Engineer: The target is an IDEAL domain-containing protein: MIYEKACNVTMDQVIAALKRKDAEERIPVLRYELDYELATLYDALLEEDKAQIKRSKERLKKLRREMLLLEV

The starting antibody Fv, numbered sequentially along each chain, is: VH: QVQLVQSGAEVKKPGASVKVSCKASGYTFTSVLIHWVRQAPGQGLEWMGYINPKKGRTKYHQNFKDRVTMTRDTSISTAYMELSRLRSDDTAVYYCARRNVGFKSLGAWLYWGQGTTVTVSS VL: DIVMSQSPSSLSASVGDRVTITCKSSQSLYYSFFRLNQLAWYQQKPGKSPKLLIYWASSRESGVPDRFSGSGSGTDFTLTISSLQPEDFATYYCQQTLTPATFGQGTKLEIK

Backbone model:
């Protein structure tokens, strides 16, 4: 029980460290992408570009979901 | 630094046309709309329309739709506004303007050209 | 078009005074998707292009002195200068930033 978990804990520690490094590198990029996509959506609303409005809203949903996964 | 530099002052007779240029620098020219606004002497600001420099798409205020043409040349990062069949009440300072990039101050126009005085007189 | 009604059209005030300029829109400028009021304030001095002061009704642009503040929501908006300085002589415009963009008619501020 405990020693089998100890071997698996080593692997879990490696995965956790990789997740932390991904978040540290990814969050600033996501903030830039979110900022850009909000501005793109504004321009699309101004132009009444329905296709771009749809694309930008979907990208914003994906970006928001990714931000939530990295906020630990 | 973002800059919008406009062409020089113009004196025109009624019935003529004028073409004002707005040269952009310090940013990706195709990334934001360019708006055109005019201001008659002693008057407020009047929106004329915009151009999307990437697509070349335009929207004109109804008051100018029959007389204004907005174009651009992406190879020299320059937008143009041409107003035809000039009348004396077209005498004004003409400005190009754009919003900030990104979400900060979205919708507001941070960057303005220096203005181009167009005088229409007989 | 969204009509922007600005008042007063002109006023005179002394250095150090608190000055208030109002702007009313014919439609709500609150955009619920962004949770922002699409209203900007500009200062224009003679012979110069407009300078952005306030965006989103209440956010001050970088480099603008903190004596300038914006307030309001929906259809009623206010620009306040808390302690008027000699360099504040100018004409002030509100702008709705929706399409088509429209401006208030301006408020000329004279310093006595």
């Amino acid at each position: 029980m405990i020693y089998e978990k100890a071997c698996n804990v080593t692997m879990d520690q490696v995965i956790a460290a990789l997740k932390r490094k991904d978040a540290e590198e990814r969050i600033p990029v996501l903030r830039y992408e979110l900022d850009y996509e909000l501005a793109t959506l504004y321009d699309a609303l101004l132009e009444e570009d329905k296709a771009q409005i749809k694309r930008s809203k979907e990208r914003l949903k994906k970006l928001r979901r990714e931000m939530l996964l990295l906020e630990v | 630094q973002v800059q919008l530099v406009q062409s020089g002052a113009e004196v025109k007779k009624p019935g003529a046309s004028v073409k004002v240029s707005c040269k952009a620098s310090g940013y990706t020219f195709t990334s934001v709309l360019i708006h055109w606004v005019r201001q008659a002497p002693g008057q407020g600001l009047e929106w004329m329309g915009y151009i999307n420099p990437k697509k070349g798409r335009t929207k004109y205020h109804q008051n100018f739709k029959d007389r204004v043409t907005m174009t651009r040349d992406t190879s020299i990062s320059t937008a143009y506004m041409e107003l035809s069949r000039l009348r004396s009440d077209d005498t004004a300072v003409y400005y190009c303007a754009r919003r900030n990039v990104g979400f900060k101050s979205l919708g507001a126009w941070l960057y303005w050209g220096q203005g181009t005085t167009v005088t229409v007189s007989s | 078009d969204i009509v922007m009604s600005q008042s007063p059209s002109s006023l005179s005030a002394s250095v150090g005074d608190r000055v208030t300029i109002t702007c009313k829109s014919s439609q709500s400028l609150y955009y619920s998707f962004f949770r922002l009021n699409q209203l900007a304030w500009y200062q224009q001095k003679p012979g110069k292009s407009p300078k952005l002061l306030i965006y989103w009704a209440s956010s001050r642009e970088s480099g603008v002195p903190d004596r300038f503040s914006g307030s309001g929501s929906g259809t009623d908006f206010t620009l306040t200068i808390s302690s008027l300085q000699p360099e504040d002589f100018a004409t002030y415009y509100c702008q709705q930033t929706l399409t088509p963009a429209t401006f208030g008619q301006g408020t000329k501020l004279e310093i006595k």

Analyst: All structures and binding effects here are computed predictions, not measurements.

Engineer: The first step puts asparagine in place of heavy Tyr50, which rests against target Leu46 and Glu47, and tryptophan in place of heavy Gly107, which grazes target Tyr42. What happens?

Analyst: The pair is predicted to impair binding, so the start remains the working design. No reliable pose emerges; either the lost ring or the added bulk could be responsible.

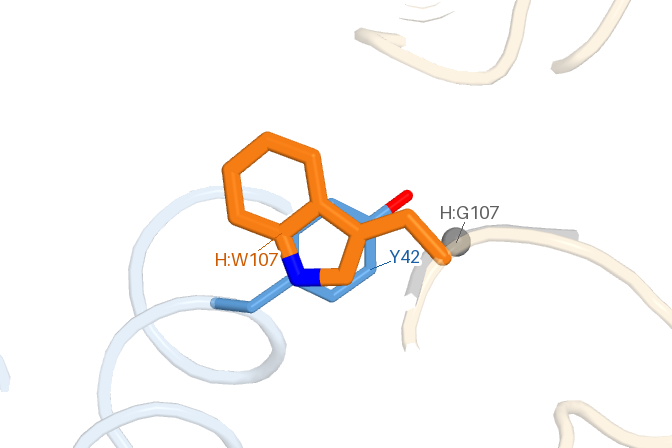
Tryptophan in place of heavy Gly107 near target Tyr42, overlaid on the earlier pose, with the old residue gray, the new orange and the target blue. Only one of the repeated predictions is pictured each time, with dashes for its possible hydrogen bonds; the text counts only contacts that most of the models share.

Engineer: What about arginine in place of heavy Gly107 and serine in place of light Gln38? Both originals just brush target Tyr42.

Analyst: That is computed to be unfavorable and is dropped. The placement is uncertain, though arginine may need more room than glycine leaves.

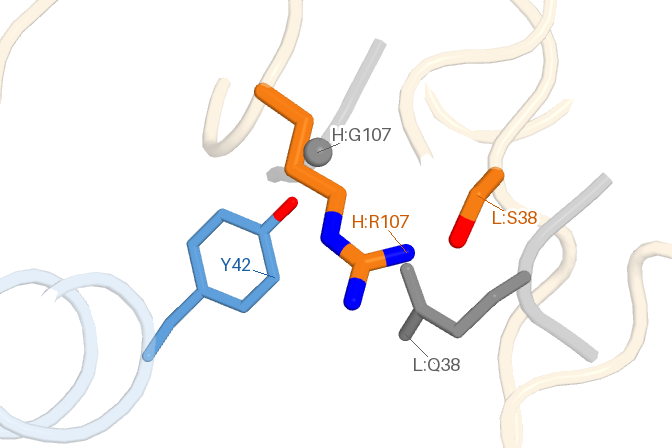
Arginine in place of heavy Gly107 and serine in place of light Gln38, beside target Tyr42.

Engineer: Next comes histidine in place of both heavy Tyr50, against target Leu46 and Glu47, and heavy Arg57, which skims target Glu47 and Asp49.

Analyst: Predicted binding is about unchanged, and the working design stays. Heavy His50 keeps the contact with target Leu46, and heavy Lys59 gains a salt bridge to target Glu48, perhaps offsetting lost packing.

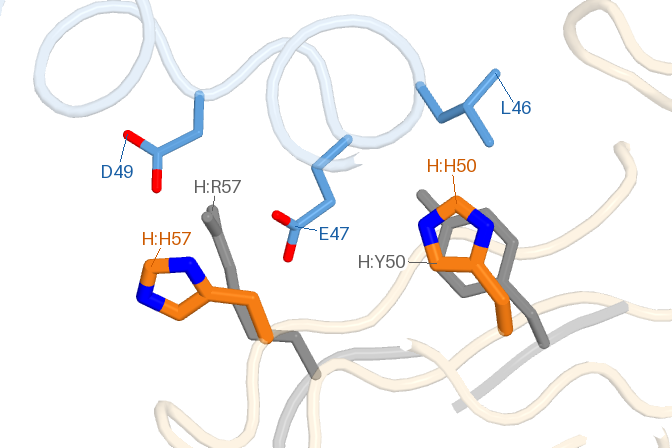
Histidines in place of heavy Tyr50 and Arg57, with target Leu46, Glu47 and Asp49.

Engineer: Now the heavy chain takes arginine in place of Leu33, asparagine in place of Gly102 and isoleucine in place of Phe103.

Analyst: The leucine meets target Leu46 and Glu47, the glycine grazes target Asp35 and Ala39, and the phenylalanine contacts target Asp35 and Leu38. This variant is less likely to bind, by the model, and is set aside. Without a dependable pose, the cause is unclear.

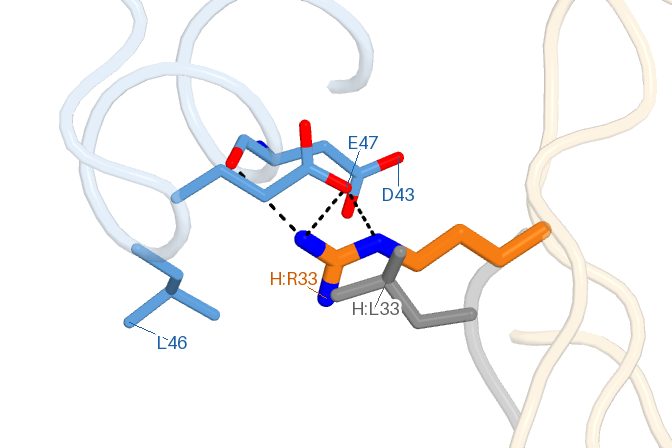
Arginine in place of heavy Leu33, with target Asp43, Leu46 and Glu47.

Engineer: And leucine in place of heavy Arg99, with valine in place of heavy Leu106?

Analyst: Both originals lie against target Ala39 and Tyr42, and the arginine forms a salt bridge with target Asp43. The step is computed to be unfavorable and is not kept. Its geometry is unresolved, but shorter side chains may lose packing, and leucine cannot pair with an acid.

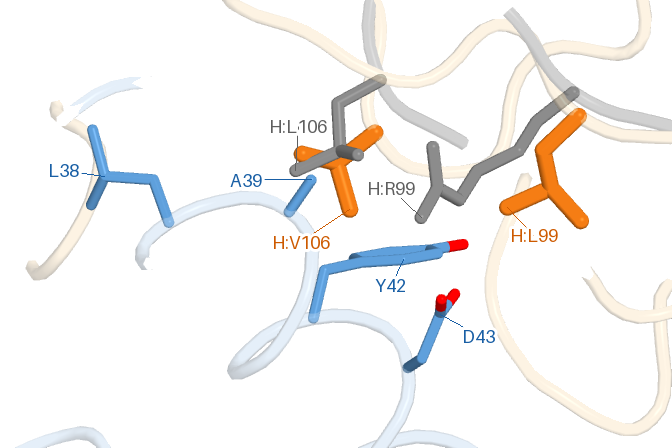
Leucine in place of heavy Arg99 and valine in place of heavy Leu106, overlaid on the earlier pose by target Ala39, Tyr42 and Asp43.

Engineer: Suppose arginine in place of heavy Gly107 comes with glutamate in place of light Thr99. The originals lightly touch target Tyr42 and Leu46, respectively.

Analyst: Binding is predicted to be impaired, so neither stays. There is no trustworthy pose, though crowding at the glycine site is again plausible.

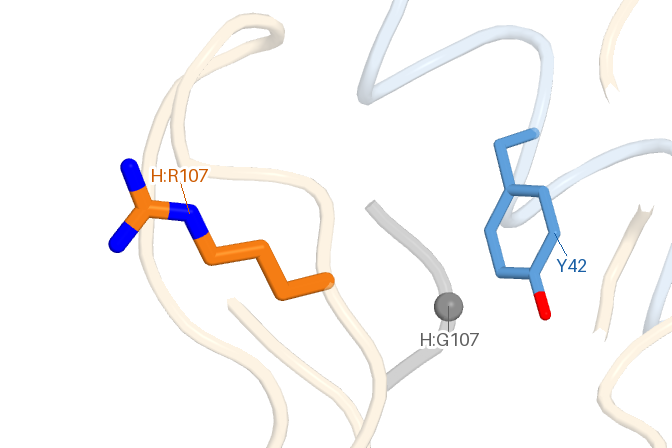
Arginine in place of heavy Gly107, overlaid on the earlier pose near target Tyr42.

Engineer: What does histidine in place of heavy Arg99, the partner of target Asp43, do alone?

Analyst: By the model, that antibody is less likely to bind, so arginine remains. The complex is poorly defined, but histidine, shorter and mostly neutral, probably cannot sustain the salt bridge.

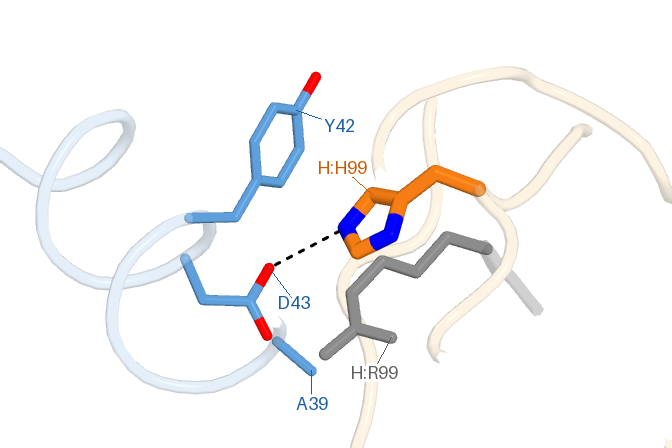
Histidine in place of heavy Arg99, with target Ala39, Tyr42 and Asp43.

Engineer: How about tyrosine in place of heavy Leu33 and lysine in place of heavy Tyr50? Both originals sit against target Leu46 and Glu47.

Analyst: The combination is computed to be unfavorable and is discarded. It may disturb packing around that target leucine, but no firm pose supports this.

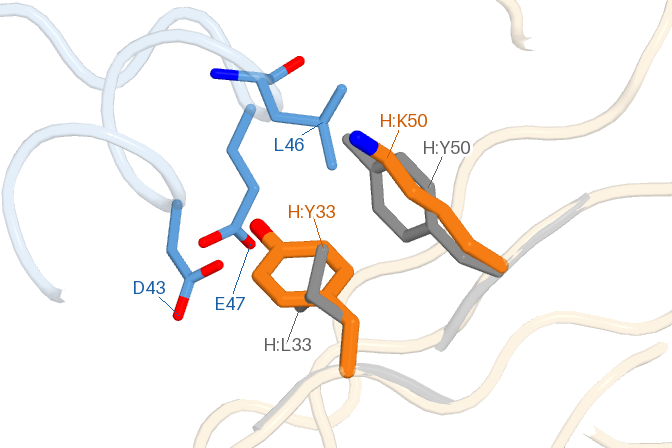
Tyrosine in place of heavy Leu33 and lysine in place of heavy Tyr50, overlaid on the earlier pose by target Asp43, Leu46 and Glu47.

Engineer: Next is histidine in place of light Tyr31, which leans on target Leu45.

Analyst: This mutation is predicted to improve binding and enters the working design. Histidine only brushes that leucine, so its contacts do not explain the gain.

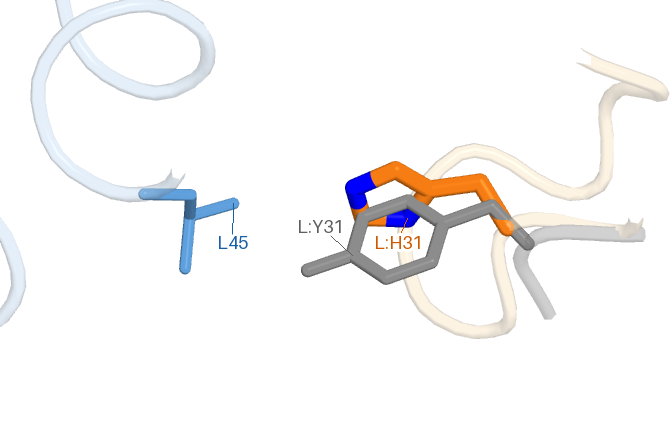
Histidine in place of light Tyr31 near target Leu45, with the old binder overlaid on the new pose.

Engineer: Then come isoleucine in place of heavy Phe103, arginine in place of heavy Lys104 and methionine in place of light Thr99.

Analyst: The phenylalanine contacts target Asp35 and Leu38, its backbone hydrogen-bonding to the aspartate; the lysine skims target Asp35, and the threonine target Leu46. The set is predicted to impair binding and is dropped. Isoleucine preserves those contacts and adds target Ala39, but methionine finds no steady partner, and light Phe34 loses target Leu41, which may contribute.

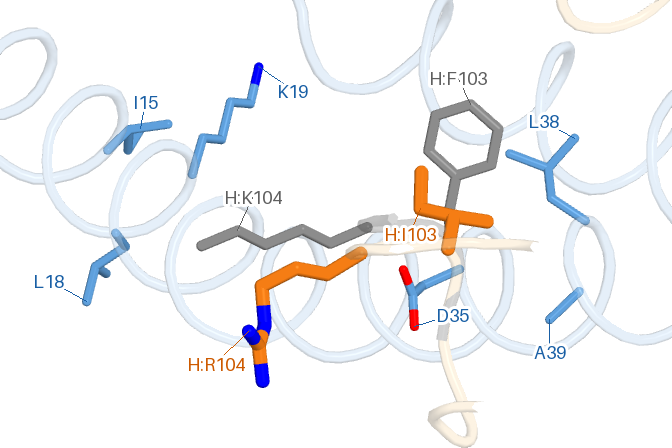
Isoleucine in place of heavy Phe103 and arginine in place of heavy Lys104, with target Asp35, Leu38 and Ala39.

Engineer: What of aspartate in place of heavy Leu106, which nestles against target Ala39 and Tyr42?

Analyst: That variant is far less likely to bind, by the model, so leucine stays. No convincing pose results; burying a charge against this nonpolar patch is probably costly.

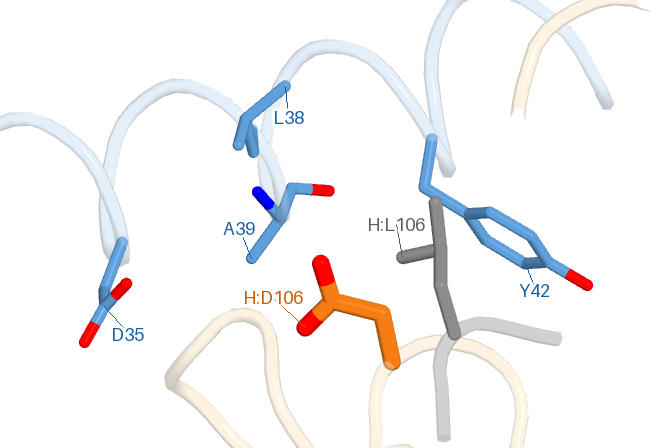
Aspartate in place of heavy Leu106, with target Asp35, Leu38, Ala39 and Tyr42.

Engineer: Consider threonine in place of heavy Arg57, leucine in place of heavy Phe103 and methionine in place of light Phe34.

Analyst: In the working design, that arginine pairs with target Asp49, heavy Phe103 meets target Asp35 and Leu38, and light Phe34 covers target Leu38, Leu41, Tyr42 and Leu45. The step is computed to be unfavorable and is not adopted. The arginine's salt bridge and the backbone hydrogen bond to target Asp35 disappear, and methionine holds only target Tyr42. A new bridge from heavy Lys55 to target Glu47 apparently cannot compensate.

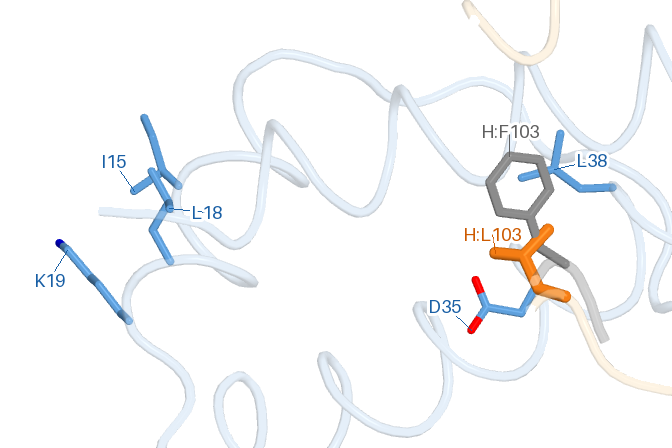
Leucine in place of heavy Phe103, with target residues including Asp35 and Leu38.

Engineer: What about leucine in place of heavy Val101, glutamate in place of heavy Gly107 and tyrosine in place of light Leu98?

Analyst: The valine rests on target Tyr36, while the other two originals graze target Tyr42 and Leu46, respectively. These mutations are predicted to impair binding severely, and none is kept. The pose is uncertain. Every variant replacing this glycine fares worse, hinting at tight space, but none changes it alone.

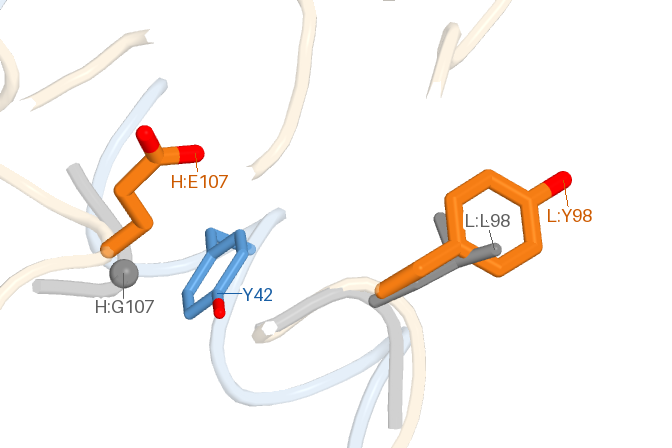
Glutamate in place of heavy Gly107 and tyrosine in place of light Leu98, with target Tyr42.

Engineer: And arginine in place of light Gln38, which scarcely reaches target Tyr42?

Analyst: It is computed to be strongly unfavorable, leaving the working design as it is. With no settled pose, one can only infer that a long, charged side chain fits poorly beside that ring.

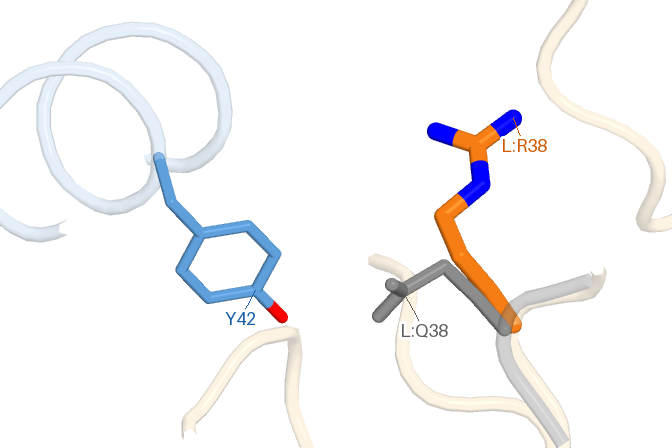
Arginine in place of light Gln38, overlaid on the earlier pose near target Tyr42.

Engineer: How does leucine in place of light Phe34 fare? The ring spans target Leu38, Leu41, Tyr42 and Leu45.

Analyst: Binding becomes less likely, by the model, so the ring stays. Leucine merely skims target Leu38 and Tyr42, suggesting that hydrophobicity without aromatic breadth is insufficient.

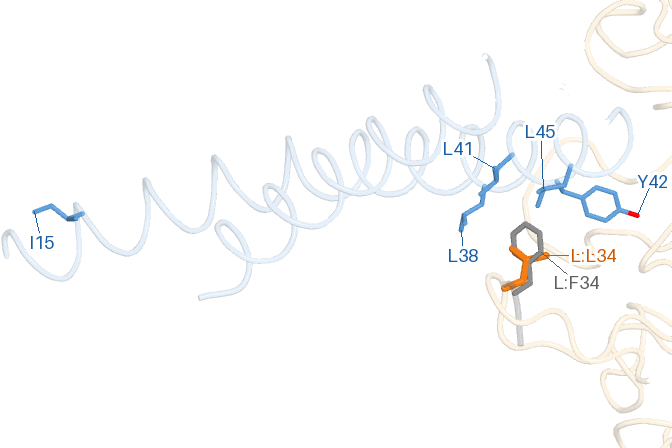
Leucine in place of light Phe34, with target Leu38, Leu41, Tyr42 and Leu45.

Engineer: Now take alanine in place of heavy Val101, glycine in place of light Thr99 and leucine in place of light Pro100.

Analyst: The valine contacts target Tyr36; the threonine brushes target Leu46, and the proline presses against it. This step is computed to be favorable, and all three join the working design. Alanine grazes target Ala39, while glycine and leucine meet target Leu46 much as their predecessors do. These contacts leave the gain unexplained.

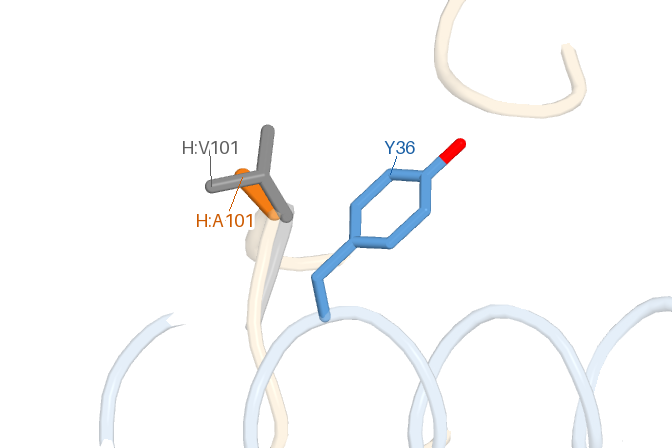
Alanine in place of heavy Val101, with target Tyr36.

Engineer: Next are tyrosine in place of light Phe34, on target Leu38, Leu41, Tyr42 and Leu45, and methionine in place of light Gln38, at the fringe of target Tyr42.

Analyst: Together they are predicted to improve binding and are carried forward. Light Tyr34 lies against target Leu38 and Tyr42 and hydrogen-bonds to their backbone, while light Met38 settles against target Tyr42. Both the polar anchoring and the nonpolar packing may help, but their shares cannot be separated.

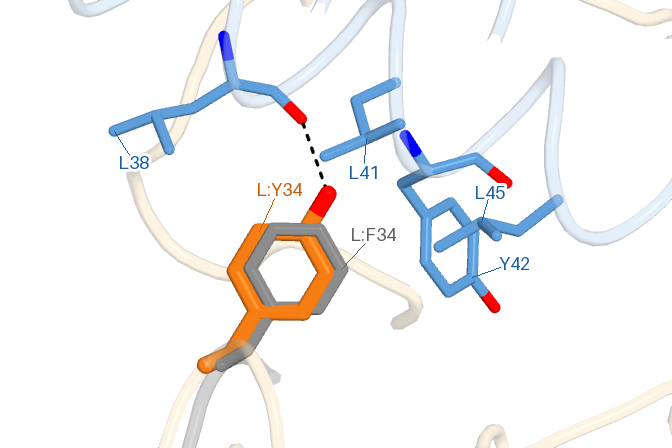
Tyrosine in place of light Phe34, with target Leu38, Leu41, Tyr42 and Leu45.

Engineer: What about serine in place of heavy Lys104, which just reaches target Asp35?

Analyst: It is computed to be roughly neutral, and lysine stays. Serine's contact is equally marginal, suggesting this side chain contributes little.

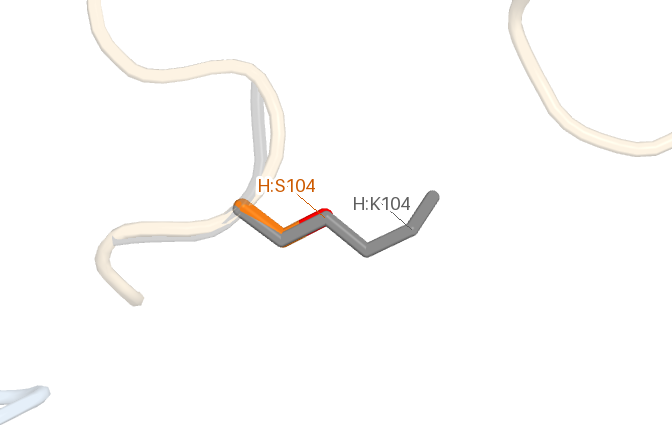
Serine in place of heavy Lys104, with no target residue near enough to draw.

Engineer: Which design comes out best overall?

Analyst: The one carrying heavy Ala101 and light His31, Tyr34, Met38, Gly99 and Leu100. By the model, it is far more likely to bind than the start, with moderate confidence in its interface. Its sequence is: VH: QVQLVQSGAEVKKPGASVKVSCKASGYTFTSVLIHWVRQAPGQGLEWMGYINPKKGRTKYHQNFKDRVTMTRDTSISTAYMELSRLRSDDTAVYYCARRNAGFKSLGAWLYWGQGTTVTVSS VL: DIVMSQSPSSLSASVGDRVTITCKSSQSLYHSFYRLNMLAWYQQKPGKSPKLLIYWASSRESGVPDRFSGSGSGTDFTLTISSLQPEDFATYYCQQTLGLATFGQGTKLEIK

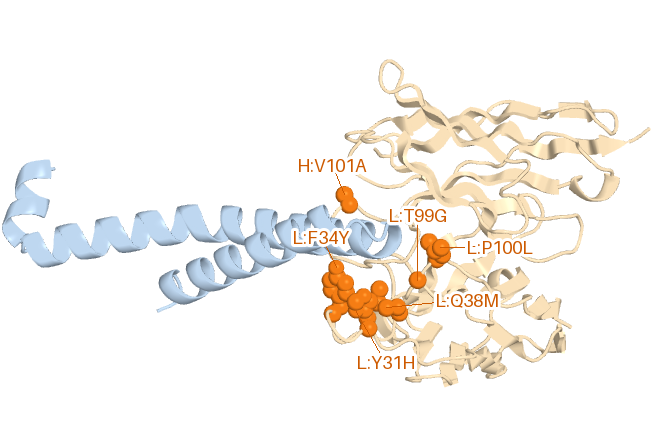
The final complex, with the target pale blue, the binder pale orange and side chains differing from the start as orange spheres.

Engineer: So what does this target want from a binder?

Analyst: The predictions favor enclosing the helical face around target Tyr42: a nonpolar side chain at heavy 106, an aromatic ring at light 34, best as tyrosine alongside light Met38, and a backbone hydrogen bond from light Thr97. Nearby, heavy Phe103 covers target Asp35 and Leu38, and light Phe33 covers target Leu41, Lys57 and Leu60.

They also favor partners for the target's acids: heavy Arg99 for Asp43, heavy Asn52 for Glu47, and heavy Lys55 and Arg57 for Asp49. They argue against aspartate at heavy 106, arginine at light 38, losing the ring at light 34 and replacing heavy Arg99. Keeping glycine at heavy 107 looks prudent, though that rests only on combined mutations.